Shaping a minibinder for a Marinobacter DUF6285 protein

We start with a helical minibinder of 67 residues that has no convincing predicted position on its target, a DUF6285 domain-containing protein from Marinobacter.

The starting design is: SDKFEFLKIIVTNHLKVYGADVEEEAKELKKAIKDRDKEKALNVVSKMSEKNPKFDFLEIFIRVYFP

The target, possibly one domain of the full protein, is: MINEPDSRDLLTEARQVLLDSLVPDLAGEHKYQALMIANAMGMAIREIEQRAQGEPEATDRSLSKFMAGHQLPDDPSKGEQTLARALRDRRLDGDDPELRSVLKGMTEARLRINNPGFLK

Here is the predicted structure of the unmutated complex.
Amino acid sequence: MINEPDSRDLLTEARQVLLDSLVPDLAGEHKYQALMIANAMGMAIREIEQRAQGEPEATDRSLSKFMAGHQLPDDPSKGEQTLARALRDRRLDGDDPELRSVLKGMTEARLRINNPGFLK
Amino acid sequence: SDKFEFLKIIVTNHLKVYGADVEEEAKELKKAIKDRDKEKALNVVSKMSEKNPKFDFLEIFIRVYFP
């Protein structure tokens, strides 16, 4: 329980000031750069919120369970490399419904950070 | 189809986050997707993965969702 602004609050306020007070007065390359900065702040805010909710750990557990069920190495730090190799070597079927479910969950977690508008 | 549109969303978002150091490869990847050339897309992603293993993620989605 933190009584002072946490990093989410600080980033939210800074992003709002940038978008409301600075961006409207910019043009050209500087406006583009400012919008990219605001977007990066939004992604950081959503990543902090996602970590606070334990979503990365839940996503890693779902992937590890899938990997173990298919007798693949279930090292979370190399899970994506292992999946890519297994698909490349045709040890996994790209049409596997369980694989698609895991990939959908991973994608939704990433989109909540990067571009939540696609989750409508 | 919905699968291909999903792939395009994933590629766009991944390049937005990780594409700064691979700008030429990112252009090649976008063109391969526009041209619907899966094999070229996989070759470009392989080059990107050599520079940054975060691009292994895209290989997965190309192999699953590219028609």
């Amino acid at each position: 329980m933190i009584n002072e602004p946490d990093s989410r609050d600080l980033l939210t306020e800074a992003r709002q000031v940038l978008l409301d007070s600075l961006v409207p007065d910019l043009a050209g390359e500087h406006k583009y750069q400012a919008l990219m900065i605001a977007n990066a702040m939004g992604m950081a805010i959503r990543e902090i919120e996602q970590r606070a909710q334990g979503e990365p750990e839940a996503t890693d557990r779902s992937l590890s369970k899938f990997m173990a069920g298919h007798q693949l190495p279930d090292d979370p730090s190399k899970g994506e490399q292992t999946l890519a190799r297994a698909l490349r070597d045709r040890r996994l079927d790209g049409d596997d419904p369980e694989l698609r479910s895991v990939l959908k969950g991973m994608t939704e977690a990433r989109l909540r950070i990067n571009n939540p508008g696609f989750l409508k | 189809s919905d699968k291909f549109e999903f792939l395009k969303i994933i590629v766009t978002n991944h390049l937005k986050v990780y594409g700064a150091d691979v700008e030429e490869e990112a252009k090649e990847l976008k063109k391969a997707i526009k041209d619907r050339d899966k094999e070229k897309a996989l070759n470009v992603v392989s080059k990107m993965s050599e520079k940054n293993p975060k691009f292994d993620f895209l290989e997965i989605f190309i192999r699953v969702y590219f028609p």

All structures and binding changes here are computed, and would take experiments to confirm. Each mutant is built on the best design so far, the current lead, and compared with it. Edits always refer to the binder.

We begin with I9H/K16R, and predicted affinity is higher. The binder now takes up a defined position, with both new residues on helix 1 meeting the target. H9 rests against target F118, and R16 hydrogen bonds to the backbone of target N114. Histidine offers a flat ring to an aromatic neighbour, and arginine is a far-reaching hydrogen bond donor. Either could account for the gain, and both are carried forward.

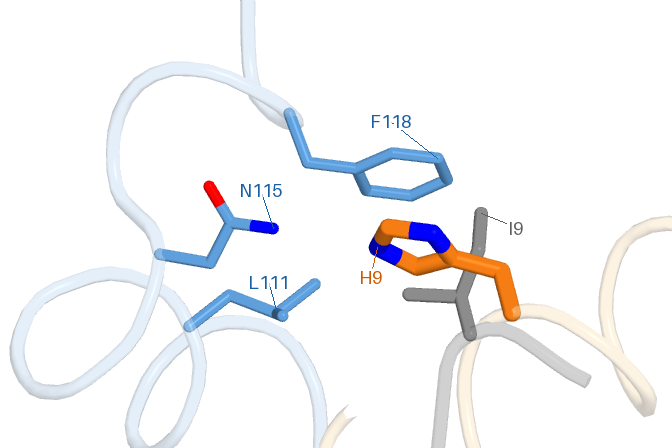
I9H beside target L111, N115 and F118, with the old side chain gray, the new one orange and target residues blue. Here and below, any dashes link polar atoms that lie close in one sampled model; the text follows the consensus of the predictions, so the two can differ.

With D56Y, computed binding goes up sharply. The aspartate on helix 4 only grazes target E80, Q81 and A84, whereas tyrosine lies against them. The likely benefit is that a broad ring covers this surface while a negative charge near E80 disappears. Elsewhere some contacts are shed, but binder H9 hydrogen bonds to target N115, binder I10 reaches target L111, and binder E50 pairs with target R85. Y56 joins the current lead.

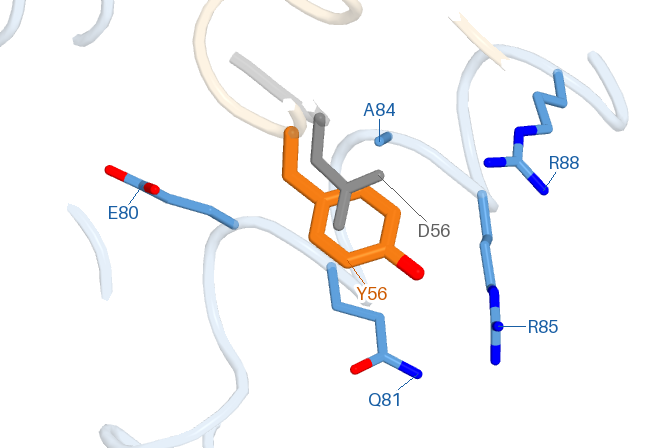
D56Y with target E80, Q81, A84, R85 and R88.

Next is I60V/R63Y, and predicted affinity is lower. On helix 4, valine keeps isoleucine's contacts with target L83, A84, L87 and L103 but lets go of E80. Tyrosine lies against target L87 and R88, as arginine does, without the charge repulsion. That sounds helpful, yet over on helix 1, binder N13, R16 and V17 all lose interactions with target N114, which may outweigh it. We set this pair aside.

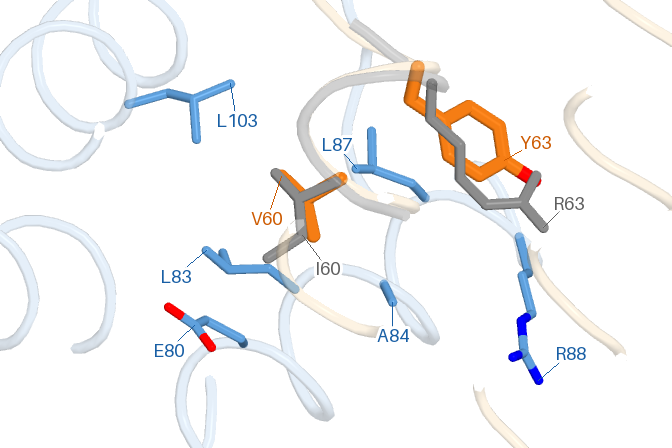
I60V/R63Y among target L83, A84, L87, R88 and L103.

For H14F/I60V, computed binding goes up. Position 14 on helix 1 only brushes target R110 with either side chain. V60 again gives up target E80 and keeps its hydrophobic neighbours. Binder I10 now reaches target F118, binder F57 meets target E80, and binder V64 meets target L87, although H9 loses its hydrogen bond. Perhaps the smaller valine lets the helices settle better, but we cannot divide the credit. Both edits stay.

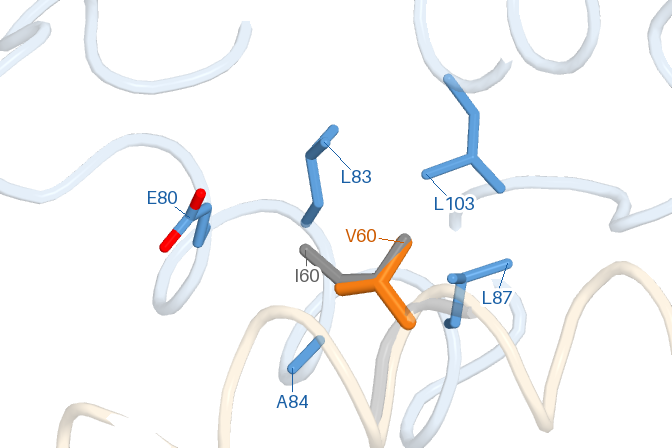
I60V surrounded by target E80, L83, A84, L87 and L103.

The mutant H9P/R63Y has much lower predicted affinity. Proline still touches target F118, and tyrosine preserves the contacts with target L87 and R88. However, proline lacks the backbone hydrogen that a helix uses, so it may distort helix 1. Consistent with that, binder R16 and V17 come away from target N114. They also do so in the earlier mutant containing R63Y, so proline cannot take all the blame.

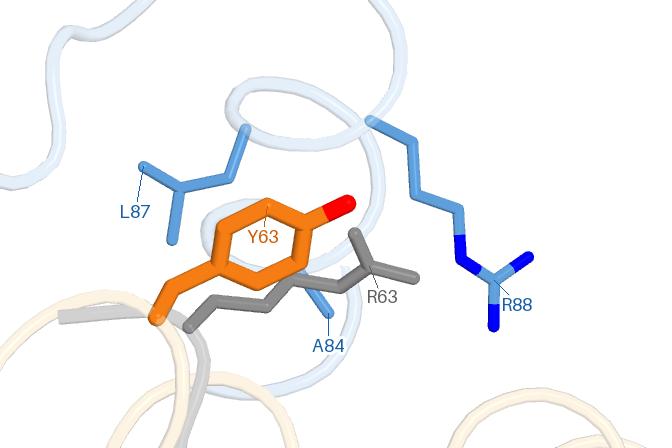
R63Y next to target A84, L87 and R88.

With V17M/F57D, computed binding goes down steeply. Methionine on helix 1 keeps valine's contact with target N114. On helix 4, F57 lies across target E80, L103, M106, T107 and R110. Aspartate forms a salt bridge to R110, but abandons L103, M106 and T107 and brings a like charge close to E80. The salt bridge seems poor payment for that lost packing, though the methionine may contribute too.

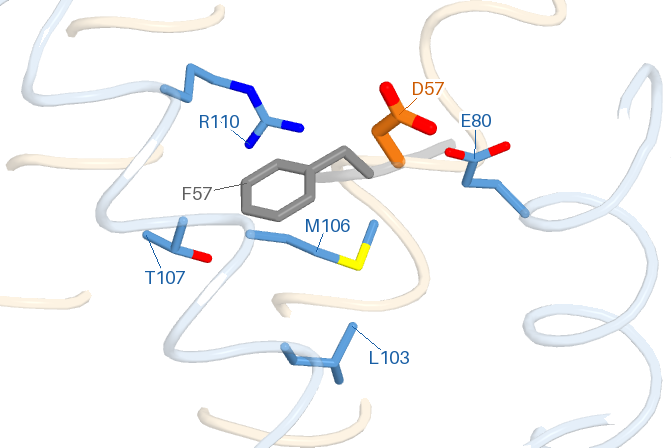
F57D with target E80, L103, M106, T107 and R110.

K3D/I10V leaves predicted affinity essentially unchanged. Both sites are on helix 1. K3 has no lasting partner, while aspartate there forms a salt bridge with target R100. Shortening I10 to valine keeps target T107 but loses L111 and F118. A gain and a loss may be cancelling, or neither may matter much. The current lead keeps K3 and I10.

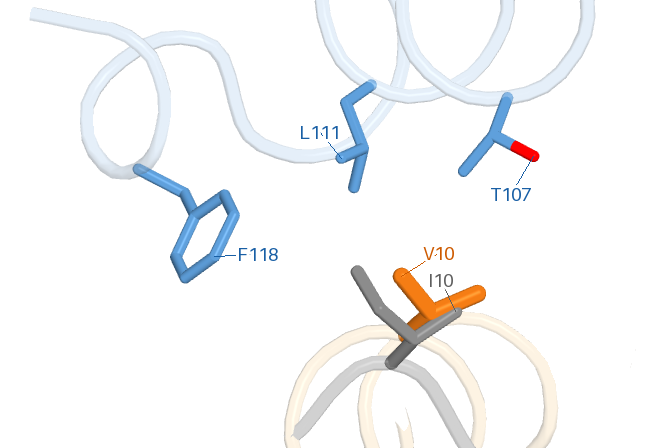
I10V near target T107, L111 and F118.

Now take I10S/V64F, for which predicted affinity is far lower. The small, polar serine holds none of isoleucine's contacts with target T107, L111 and F118. On helix 4, V64 fits among target L87, G94, L99, R100 and L103, and its backbone hydrogen bonds to R100. Phenylalanine adds target D95 but loses L87 and that bond, while binder F57 and F61 leave target L103. Plausibly one side chain is too small and the other too large.

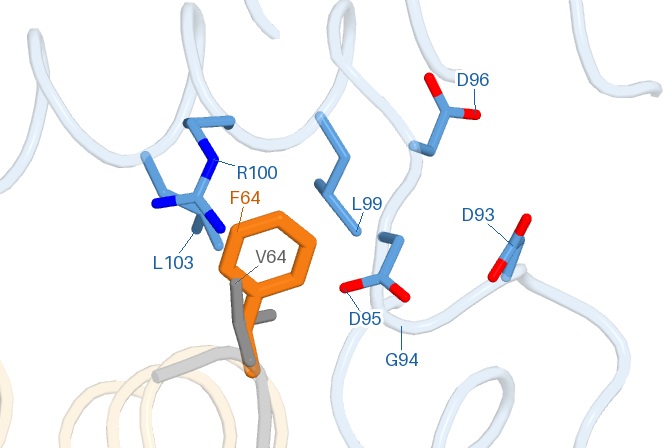
V64F beside target G94, D95, L99, R100 and L103.

In E25L/V60I, computed binding goes down. Position 25 on helix 2 makes no stable target contact in either form. Restoring isoleucine at 60 regains target E80, but binder F57 loses that same residue and binder V64 loses target L87. This reverses changes we saw when valine entered the current lead, suggesting that the smaller residue suits its neighbours. An effect of L25 on the binder itself remains possible.

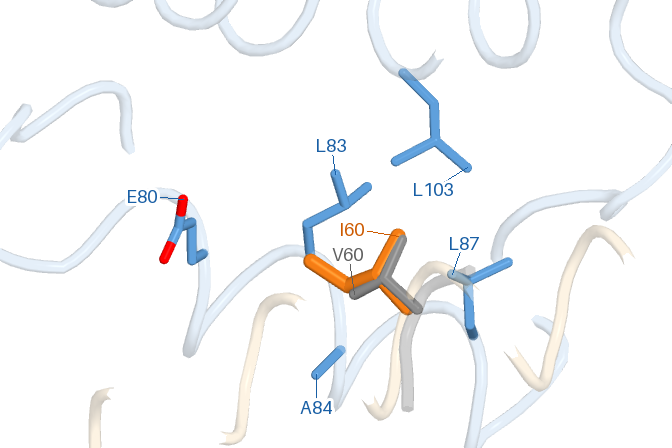
V60I with target E80, L83, A84, L87 and L103.

The single edit N13F gives much lower predicted affinity. Asparagine on helix 1 hydrogen bonds to target N114 and N115. With phenylalanine, the binder can no longer be placed reliably at all. A bulky ring cannot replace those bonds and probably fits this polar spot badly.

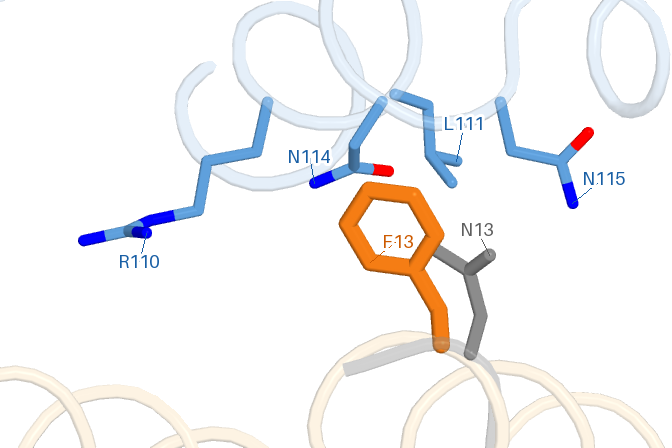
N13F, overlaid on the earlier design's pose, with target R110, L111, N114 and N115.

E59L sends computed binding down a long way. Glutamate on helix 4 touches target A84 and forms a salt bridge with target R88, while leucine retains only A84. Binder I10, N13 and Y56 lose interactions as well. Since this edit stands alone, the cost belongs to position 59, most likely through the missing charge pair.

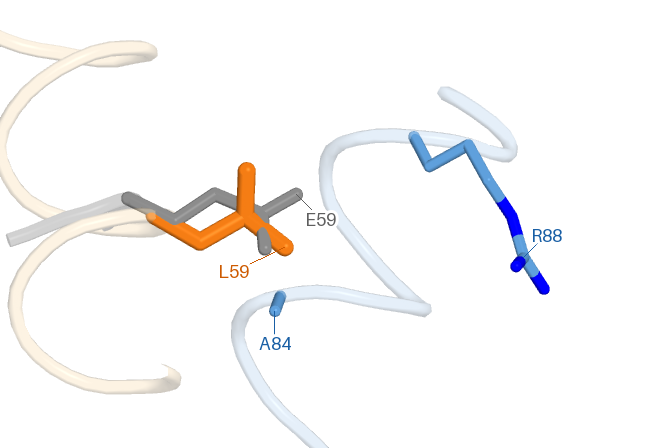
E59L alongside target A84 and R88.

For S46D/Y56Q, predicted affinity is far lower. S46 on helix 3 only skims target R88, and Y56 covers target E80, Q81 and A84. The mutant has no dependable bound arrangement, so there are no new contacts to inspect. An aspartate near R88 might look attractive, but any benefit fails to rescue the pair. Losing the tyrosine ring is my main suspect.

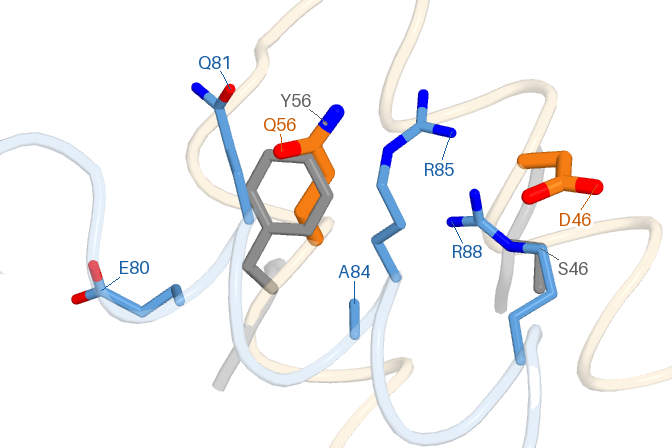
S46D/Y56Q with target E80, Q81, A84, R85 and R88.

With Y56E alone, computed binding goes down heavily. The tyrosine's packing is gone, and again no clear position on the target emerges. Glutamate would return a negative charge to the neighbourhood of target E80, as the original aspartate did. Together, the variants so far suggest that this site prefers a broad, uncharged ring.

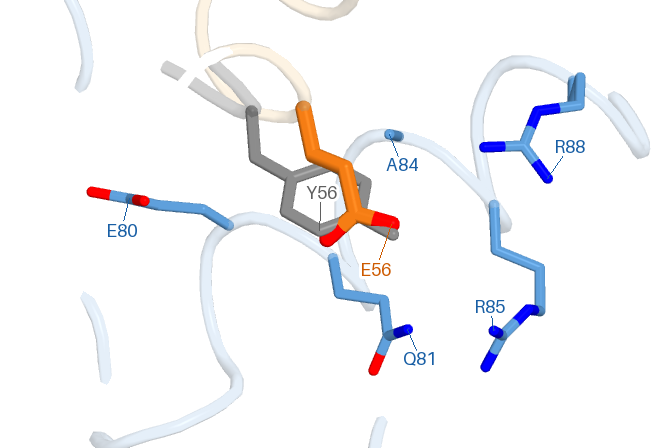
Y56E near target E80, Q81, A84, R85 and R88.

Then comes F14N/E59L, and predicted affinity is much lower. Asparagine loses the faint contact of F14 with target R110, and leucine again keeps target A84 without the salt bridge to R88. Binder Y56 gains a hydrogen bond to target Q81 but slips off A84. Because E59L is very costly by itself, we learn little about position 14.

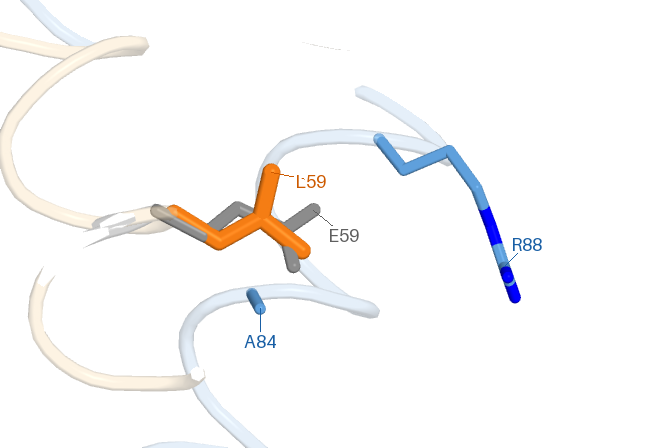
E59L with target A84 and R88.

With Y56I/F57L, computed binding goes down markedly. Isoleucine retains target E80 and Q81 but misses A84. Leucine retains target E80 and M106 but misses L103, T107 and R110. Helix 1 rearranges too, with binder F6 and I10 leaving target F118. Hydrophobic character alone appears insufficient here, perhaps because the branched side chains lack the reach and flat faces of the rings.

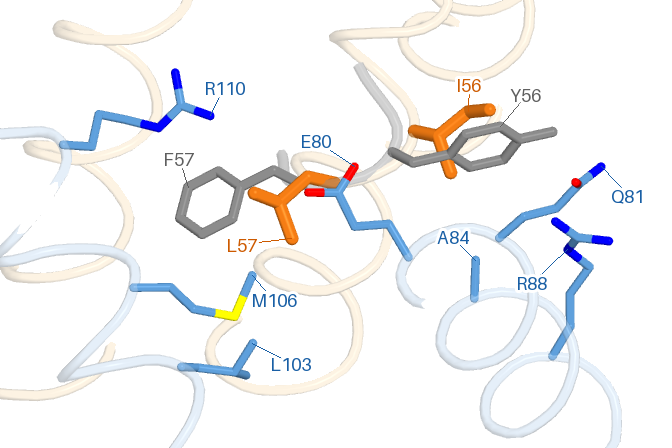
Y56I/F57L among target E80, Q81, A84, L103, M106 and R110.

For N13D/D35N, predicted affinity is higher. Aspartate at 13 keeps the hydrogen bond to target N115 but drops asparagine's bond to N114. Position 35 on helix 2 has no steady partner on the target before or after. These contacts do not explain the gain. Aspartate does preserve a small, polar shape, and its charge might suit nearby target R110, but that is conjecture. Both edits enter the current lead.

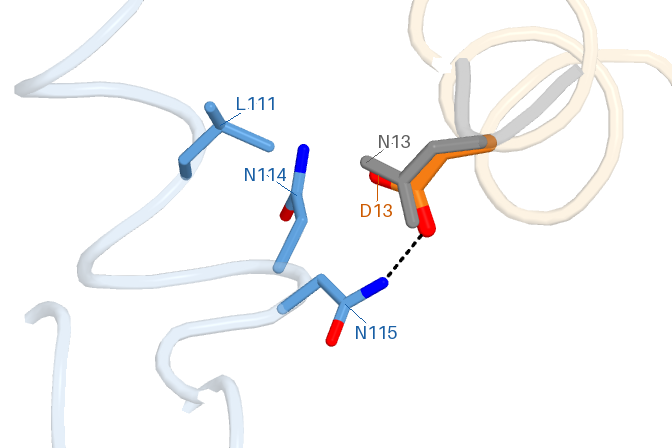
N13D beside target L111, N114 and N115.

The mutant K3D/F57Y shows far lower predicted affinity. D3 again makes the salt bridge to target R100 that lysine cannot. Tyrosine at 57 keeps target E80 and R110 and hydrogen bonds to T107, but loses phenylalanine's packing against L103 and M106. Since K3D appeared earlier in a neutral mutant, suspicion falls on the added hydroxyl, which may pull the ring off this hydrophobic patch.

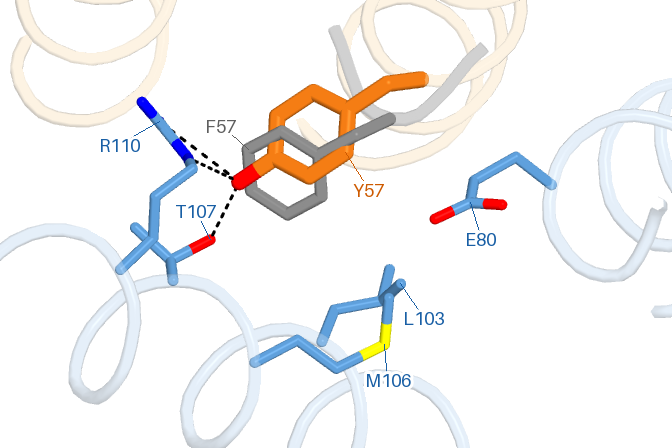
F57Y with target E80, L103, M106, T107 and R110.

With I10Y/V60F, computed binding goes down sharply. Tyrosine keeps isoleucine's contacts with target T107 and L111 but loses F118. Phenylalanine at 60 trades target A84 for L99, and along helix 4, binder Y56, V64 and Y65 all lose contacts. The extra bulk may prop that helix away from the target, although either edit could be responsible. Neither is kept.

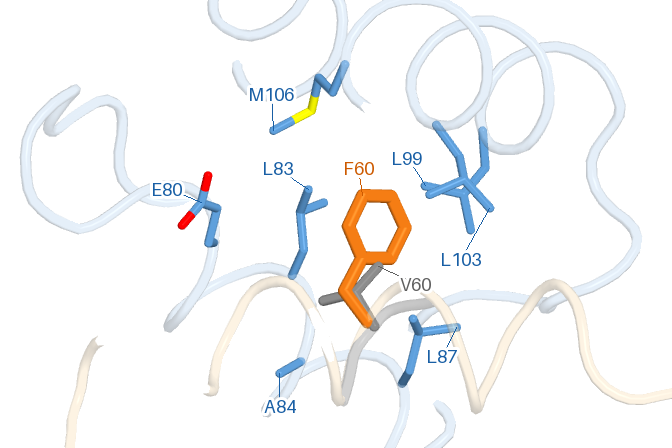
V60F among target L83, A84, L87, L99 and L103.

The best design overall is therefore I9H/N13D/H14F/K16R/D35N/D56Y/I60V. Its predicted affinity is far higher than that of the start, and its interface is modelled with confidence.

Its sequence is: SDKFEFLKHIVTDFLRVYGADVEEEAKELKKAIKNRDKEKALNVVSKMSEKNPKFYFLEVFIRVYFP

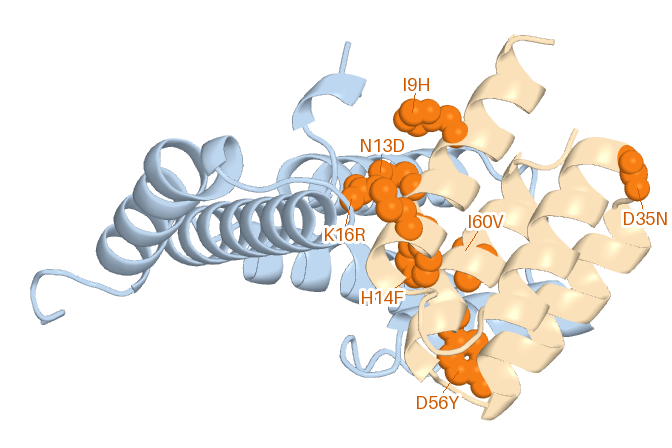
The whole final complex, with the target pale blue, the binder pale orange and side chains that differ from the start as orange spheres.

So what does this target want? The predictions favor a binder that grips it mainly through helices 1 and 4. On helix 4, they favor tyrosine at 56 over target E80, Q81 and A84, and phenylalanine at 57 against target L103, M106 and T107. Compact valines at 60 and 64 suit the hydrophobic surface around target L87 and L103, with binder F61 and Y65 also covering L103. Glutamate at 59 pairs with target R88, as does binder E50 from helix 3 in the final design.

On helix 1, the favored arrangement gathers binder F6, H9 and I10 around target F118. A small polar residue at 13 hydrogen bonds to target N115, while arginine at 16 and valine at 17 engage target N114.

The predictions most directly disfavor an acid at 56, a leucine in place of the charge at 59, and a bulky hydrophobic ring at 13. With less certainty, because those edits come in pairs, they also argue against smaller or more polar residues at 57, extra bulk at 60 and 64, tyrosine at 63, serine or tyrosine at 10, and proline within helix 1.